The target is a cell surface protein from Methanosarcina.

Target sequence: MGSSVQQSTAPASVDKVSTTAVKNGIATAYWLELQAYPSTNTRALWLNVDNDWRYLSKPSSNIETSVQNAFANPDVFQVKVWYSGQKIVGLVVMTK

Starting binder sequence: QIYKLDKSKFFVPLIEDDKQTTLNATFLGDNVYLKDVDTGDIYVISKKDFAKFIYEGAYDLFLKKLKKIN

This is the structural model for those sequences.
């Protein structure tokens, strides 16, 4: 008996959606969802990508400011978004 | 189009386990150096692999190829 046996610890579940199924696109609009008064914190950043709204919870001030600046200068900048379903997993502010 | 990358400003949030990381890119030689704006940590990736991330959407490759150099 000298053959090796490949072991699989578990089969992939059919119910598991791969989190690596990340798509990307250029955002056409943004929206800042604020927390209720008296908070000044942003609850979520929404970016419209591929005809649907994708969100990032509690965006950092760097992300929020960069997106705002990009949309204030849309002839110069674009926002490229990586997302899984409606959840943003990455974004880049870049020149056109 | 690596040429356009050199003129762009990149904020790359790495959202792992609900932690957001914002990286500022600097292009030098054949590499892109990505600095975490909060911690000062520095990561490196080749321009070729960074371009695949930006233009081809290779997000998982980007995460795999980033290396911290501090």
């Amino acid at each position: 008996m000298g053959s090796s046996v490949q072991q699989s610890t578990a089969p992939a579940s059919v119910d598991k959606v791969s989190t690596t199924a990340v798509k990307n696109g250029i955002a056409t609009a943004y929206w800042l969802e604020l927390q209720a008064y008296p908070s000044t914190n942003t609850r979520a950043l929404w970016l419209n990508v591929d005809n649907d709204w994708r969100y990032l919870s509690k965006p950092s001030s760097n992300i929020e400011t960069s997106v705002q600046n990009a949309f204030a200068n849309p002839d110069v900048f674009q926002v490229k978004v990586w997302y899984s379903g409606q959840k943003i997993v990455g974004l880049v502010v870049m020149t056109k | 189009q690596i040429y356009k990358l050199d003129k762009s400003k990149f904020f790359v949030p790495l959202i792992e386990d609900d932690k957001q990381t914002t990286l500022n890119a600097t292009f030098l030689g054949d590499n892109v150096y990505l600095k975490d704006v909060d911690t000062g940590d520095i990561y490196v990736i080749s321009k070729k692999d960074f371009a695949k991330f930006i233009y081809e959407g290779a997000y998982d490759l980007f995460l795999k190829k980033l290396k911290k150099i501090n």

All structures and effects on binding here are model predictions, and none has been measured.

Step 1 makes the substitutions K9E and D38Q, and the variant underperforms the starting binder in silico. The binder's Lys9, on its first strand, only grazes target Val93 and Met94, while its loop residue Asp38 brushes target Asn62. The variant cannot be placed reliably, so contacts do not explain the loss. The starting binder remains the baseline, the best design so far.

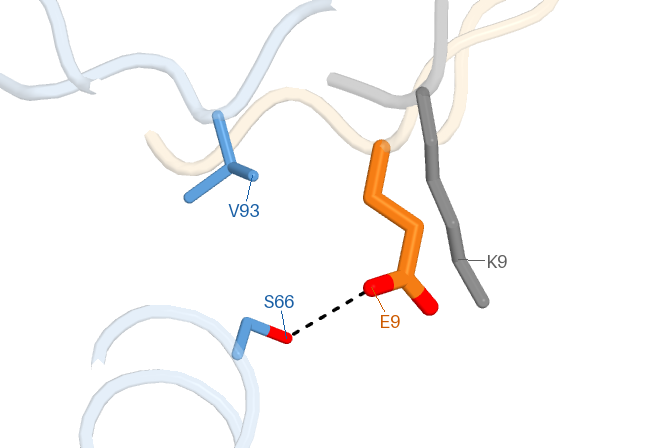
K9E is shown near target Ser66 and Val93, with the old side chain gray, the new one orange and target residues blue. These views use one predicted model apiece and draw its polar contacts as dashes; the text counts only contacts that most of the models share.

Step 2 combines Q20Y with V37L, and predicted affinity falls. On the binder's second strand, Gln20 rests against target Leu56 and Pro59 and hydrogen-bonds to the backbone of Ser57, Lys58 and Ser60. Bulky tyrosine probably cannot reproduce those amide bonds, although the new pose is uncertain. Binder Val37, in a loop, has little contact to lose.

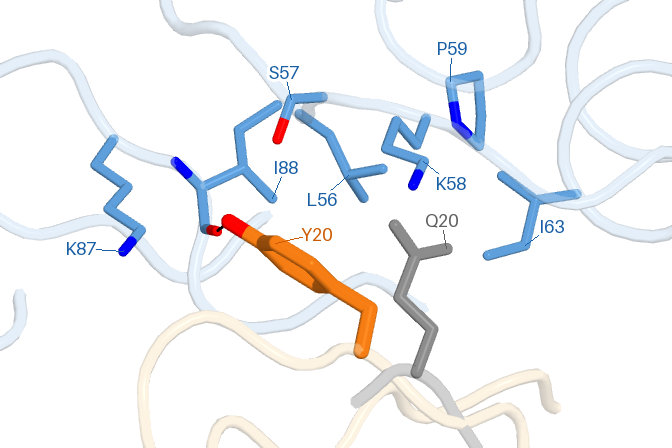
Q20Y is shown with target Leu56, Ser57, Lys58 and Pro59.

Step 3 pairs Q20Y with V37H, and the result is inferior by the score. Again no dependable pose emerges. Binder Val37 only skims target Asn62, and the shared loss of binder Gln20 is the likelier cause, though Q20Y is not tested alone.

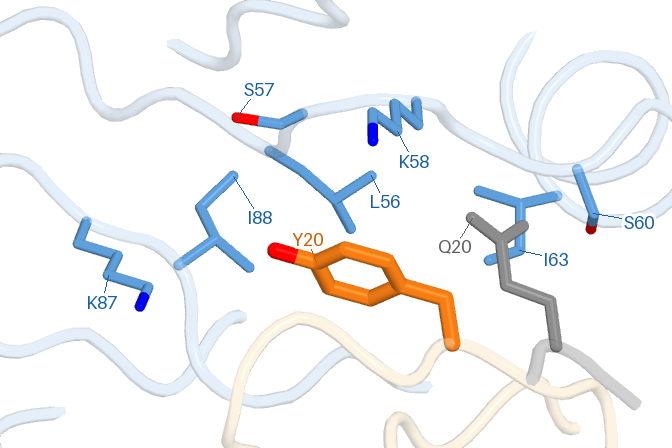
Q20Y appears beside target Leu56, Ser57, Lys58 and Ser60.

Step 4 introduces F11G, leaving the design less likely to bind, by the model. Binder Phe11, on the first strand, lies against Asn62 and Ser66 of the target helix. Glycine removes that side chain and may loosen the strand, but the variant's placement is unresolved.

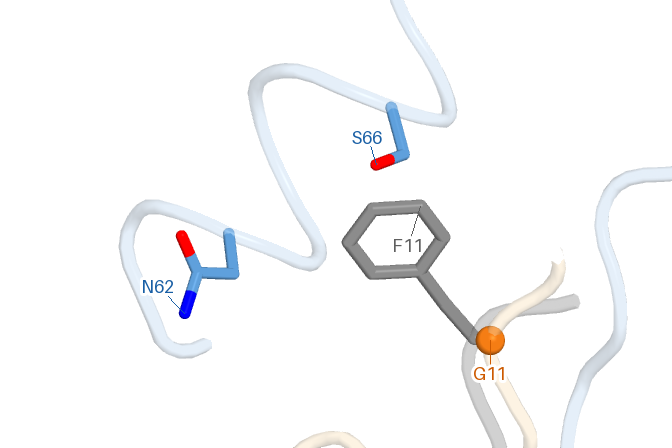
F11G is shown near target Asn62 and Ser66, with the variant laid onto the earlier pose.

With E56Q and D60Q in step 5, the modelled interface deteriorates. Glu56, in the binder's second helix, hardly reaches target Asn24, and Asp60, in its third, has no lasting partner. Two negative charges disappear, but without a trustworthy pose the cause remains open.

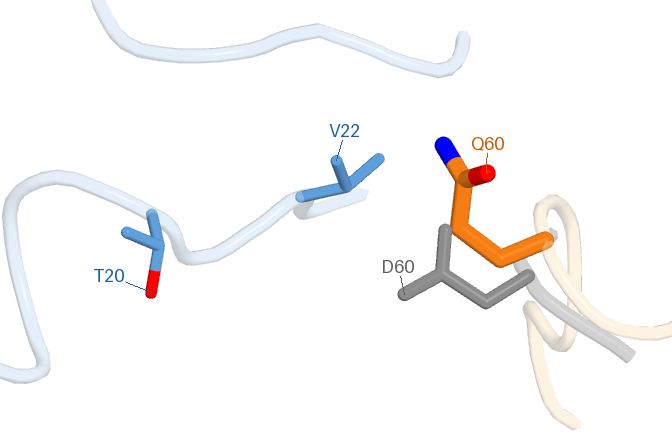
D60Q is shown with target Thr20 and Val22.

Step 6 tries Q20S and I54L, and predicted affinity falls. Ile54, in the binder's second helix, nestles against target Val92 and Met94 while its backbone bonds to Lys80. Leucine may fit that patch differently, and serine may be too short to reach the target loop as binder Gln20 does. No reliable pose distinguishes these possibilities, and the baseline is still the starting binder.

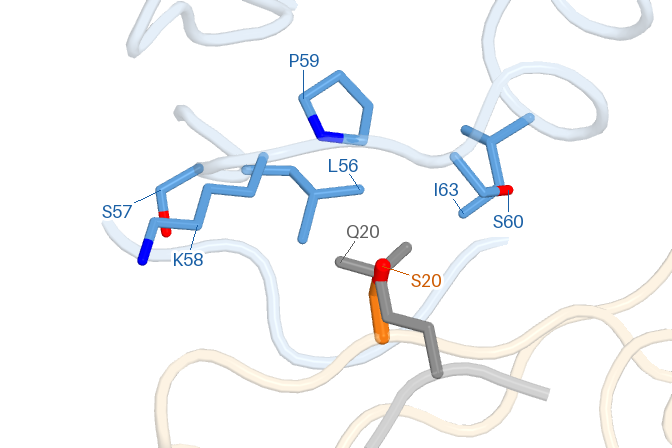
Q20S is shown along the target stretch from Leu56 to Ser60.

Step 7 brings S8E and K9I, and the variant outperforms the baseline in silico. Binder loop position 8 exchanges a hydrogen bond to target Thr95 for packing against Met94. Binder Ile9 now touches target Ser66 and forms a backbone-to-backbone hydrogen bond with Val93. Beta-branched isoleucine favors extended strands, which may encourage this pairing, though either substitution could be responsible. Both carry forward.

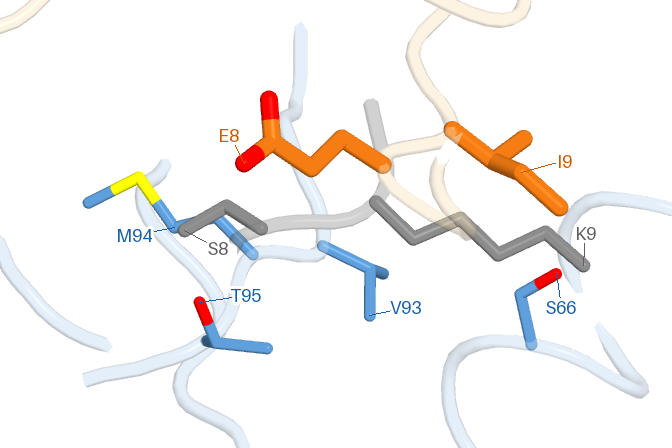
K9I and S8E are shown with target Ser66, Val93, Met94 and Thr95, the old binder laid onto the new pose.

Step 8 makes P13N, and predicted affinity rises sharply. In the current baseline, first-strand Pro13 sits against target Val89. Asparagine instead contacts target Ile63 and Leu91, pairs its backbone with that of Leu91, and bonds to the same backbone through its side chain. Binder Phe10 also gains contact with target Met94. Proline lacks a backbone amide hydrogen, so replacing it plausibly lets the two strands pair more fully. Asn13 joins the baseline.

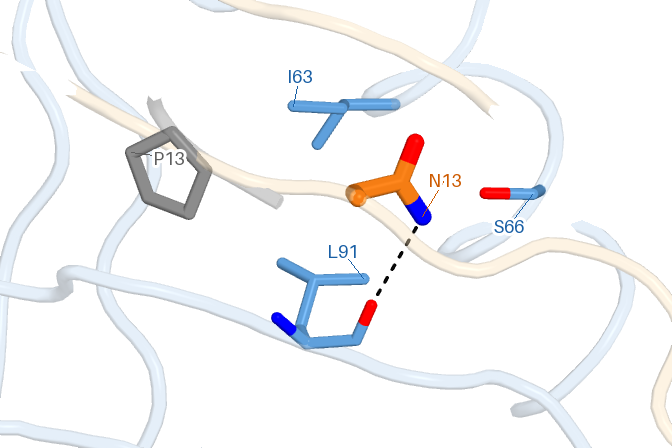
P13N is shown with target Ile63, Ser66 and Leu91, the old binder laid onto the new pose.

In step 9, E8G and F11R arrive together, and the modelled interface improves. Binder Glu8, which by now packs and bonds with target Thr95, gives way to a glycine that scarcely meets it. Binder Arg11 keeps phenylalanine's backbone pairing with target Val93 and adds a hydrogen bond to Ser66. A long polar side chain may suit this polar helix face, but the two effects are not separated. Both substitutions are kept.

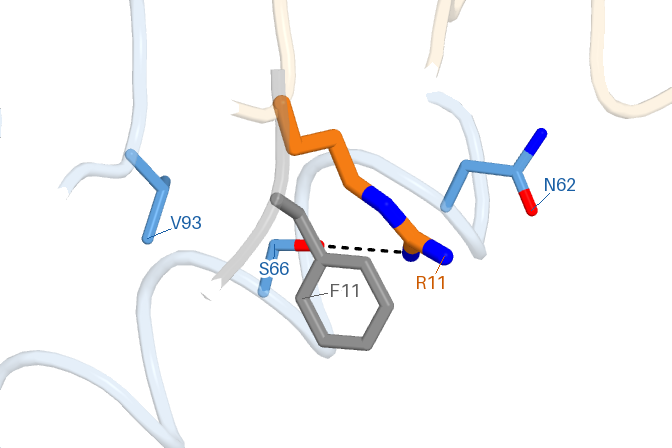
F11R is shown beside target Asn62, Ser66 and Val93.

Step 10 tests R11P, which is far inferior by the score. The hydrogen bonds to target Ser66 and Val93 vanish, and proline only grazes the target strand. The pose shifts, and binder Ile9 loses its hold on target Thr95. New contacts from binder Ile15 to target Ile88 and from binder Thr22 to target Asn62 do not compensate. As at position 13, proline probably interrupts strand pairing. Arg11 stays.

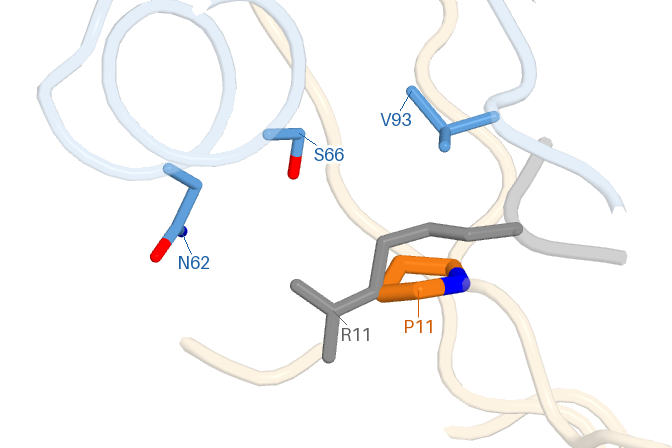
R11P is shown beside target Asn62, Ser66 and Val93.

Step 11 substitutes N13L, and the design underperforms in silico. Leucine preserves the packing against target Ile63 and Leu91 and the backbone pairing, but cannot form asparagine's side-chain hydrogen bond. As the binder shifts, its Ile15 trades target Gly90 for Ile88, its Gln20 leaves target Ile63, and its Tyr59 leaves target Val22. Asn13 is retained, and it seems to offer more than the mere absence of proline.

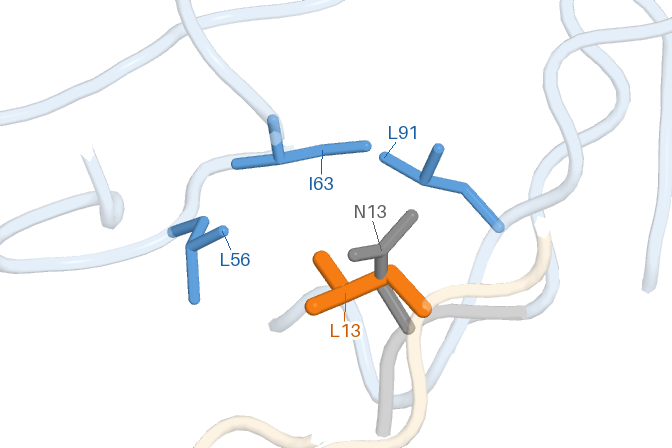
N13L is shown among target Leu56, Ile63 and Leu91.

Step 12 makes K67N, and predicted affinity is essentially unchanged. Neither residue in this binder loop steadily engages the target, which may explain why the charge matters little. The baseline stands.

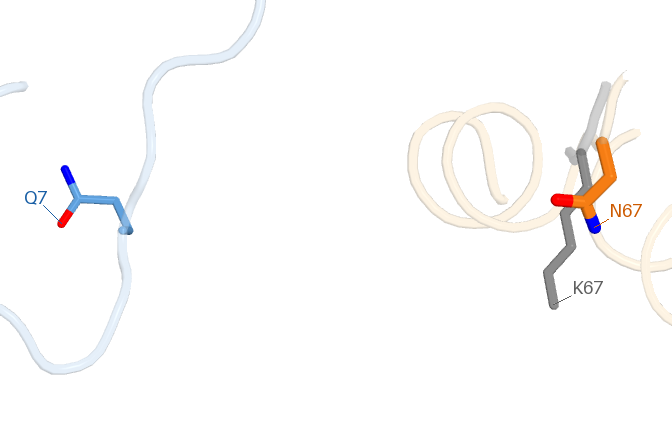
K67N is shown with target Gln7.

Step 13 combines E16D and L63M, and the variant is about level by the score. Neither original residue has a persistent target contact. Asp16, on the binder's first strand, now meets target Ala12, Ser13 and Lys16, while Met63, in its third helix, meets target Val14. These added contacts near the start of the target chain bring no evident benefit, and neither substitution is kept.

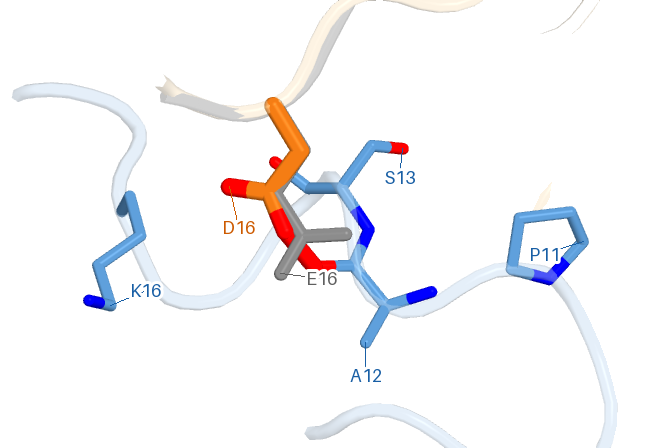
E16D is shown with target Pro11, Ala12, Ser13 and Lys16.

With L63T and K68Q in step 14, the design is about as likely to bind, by the model. These binder helix and loop positions lack stable target contacts both before and after, and the baseline is unchanged.

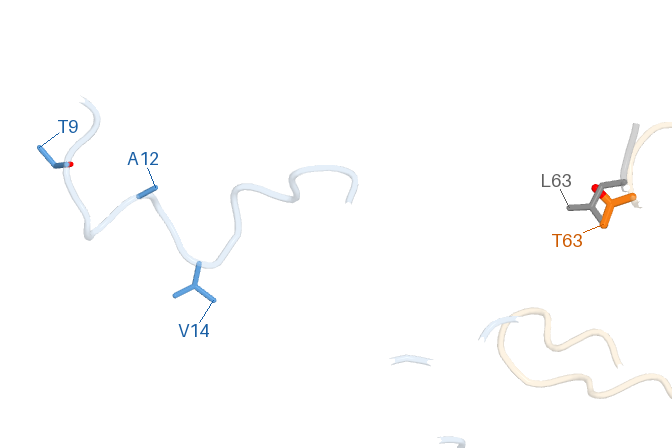
L63T is shown with target Thr9, Ala12 and Val14.

Step 15 introduces I9V and E16Q, and the modelled interface holds steady. Binder Val9 keeps isoleucine's packing and backbone bonds with target Thr95, as might be expected of another beta-branched residue. Binder position 16 remains unengaged. Neither substitution carries forward.

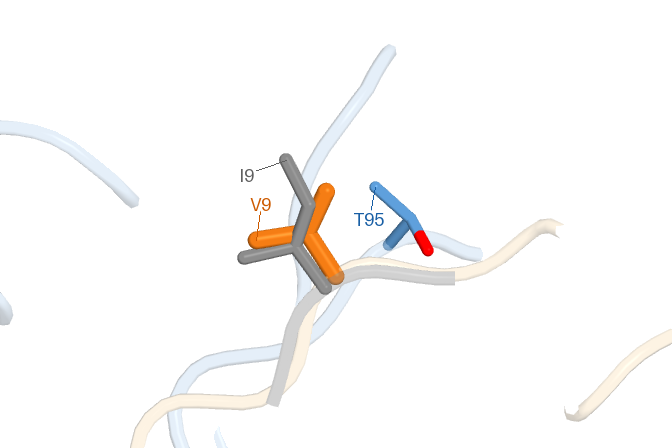
I9V is shown next to target Thr95.

Step 16 tries K67S, which performs much like the baseline in silico. Serine, like lysine and asparagine in this binder loop, finds no regular partner on the target, and Lys67 remains.

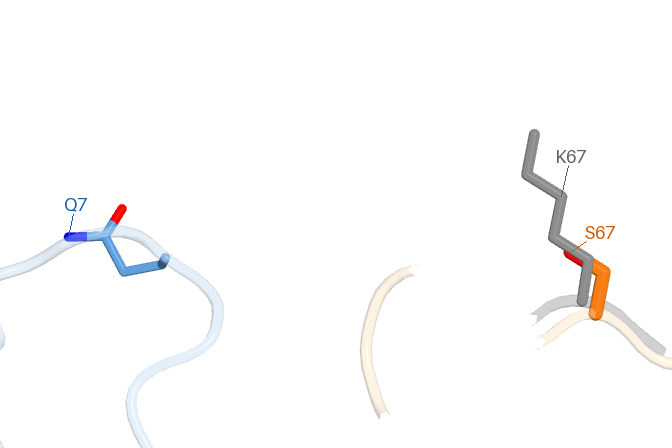
K67S is shown with target Gln7.

The best design overall comes from step 9. It differs from the start by S8G, K9I, F11R and P13N, is far superior by the score, and has a confidently predicted interface.

Final binder sequence: QIYKLDKGIFRVNLIEDDKQTTLNATFLGDNVYLKDVDTGDIYVISKKDFAKFIYEGAYDLFLKKLKKIN

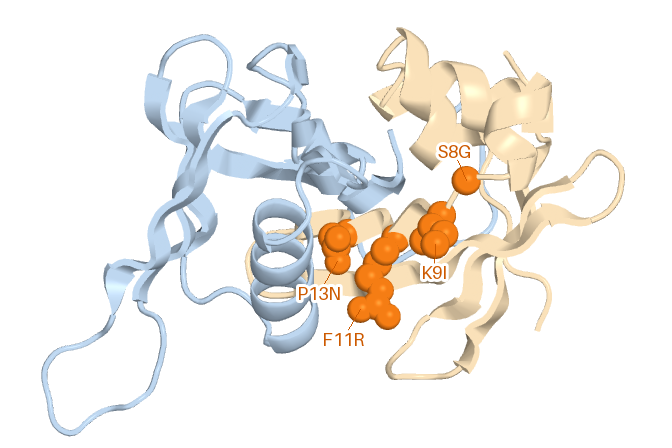
The whole final complex is shown with the target pale blue, the binder pale orange and side chains that differ from the start as orange spheres.

The predictions favor a binder whose first strand pairs with the target strand from Val89 to Thr95, through backbone bonds at binder positions 9, 11, 13 and 15. Isoleucine or valine appears to suit position 9, and arginine at 11 can reach target Ser66, although these gains or ties come from paired substitutions. The clearest preference is asparagine at 13, whose amide adds a bond to the backbone of target Leu91.

Around that pairing, the modelled interface relies on hydrophobic and aromatic side chains. Binder Phe10, Val12, Phe53 and Ile54 cover the patch formed by target Trp82, Val92 and Met94. Binder Ile15 lies against target Leu56, Ile63 and Val89, and binder Tyr59 against target Val22, Trp82 and Val89. Binder Gln20 looks worth preserving for its bonds to the target loop, since every variant replacing it fares worse, albeit alongside another substitution.

The substitutions tried at binder positions 16, 63, 67 and 68 offer no predicted gain. The predictions disfavor glycine at 11, leucine in place of Asn13, and above all proline at 11 or 13.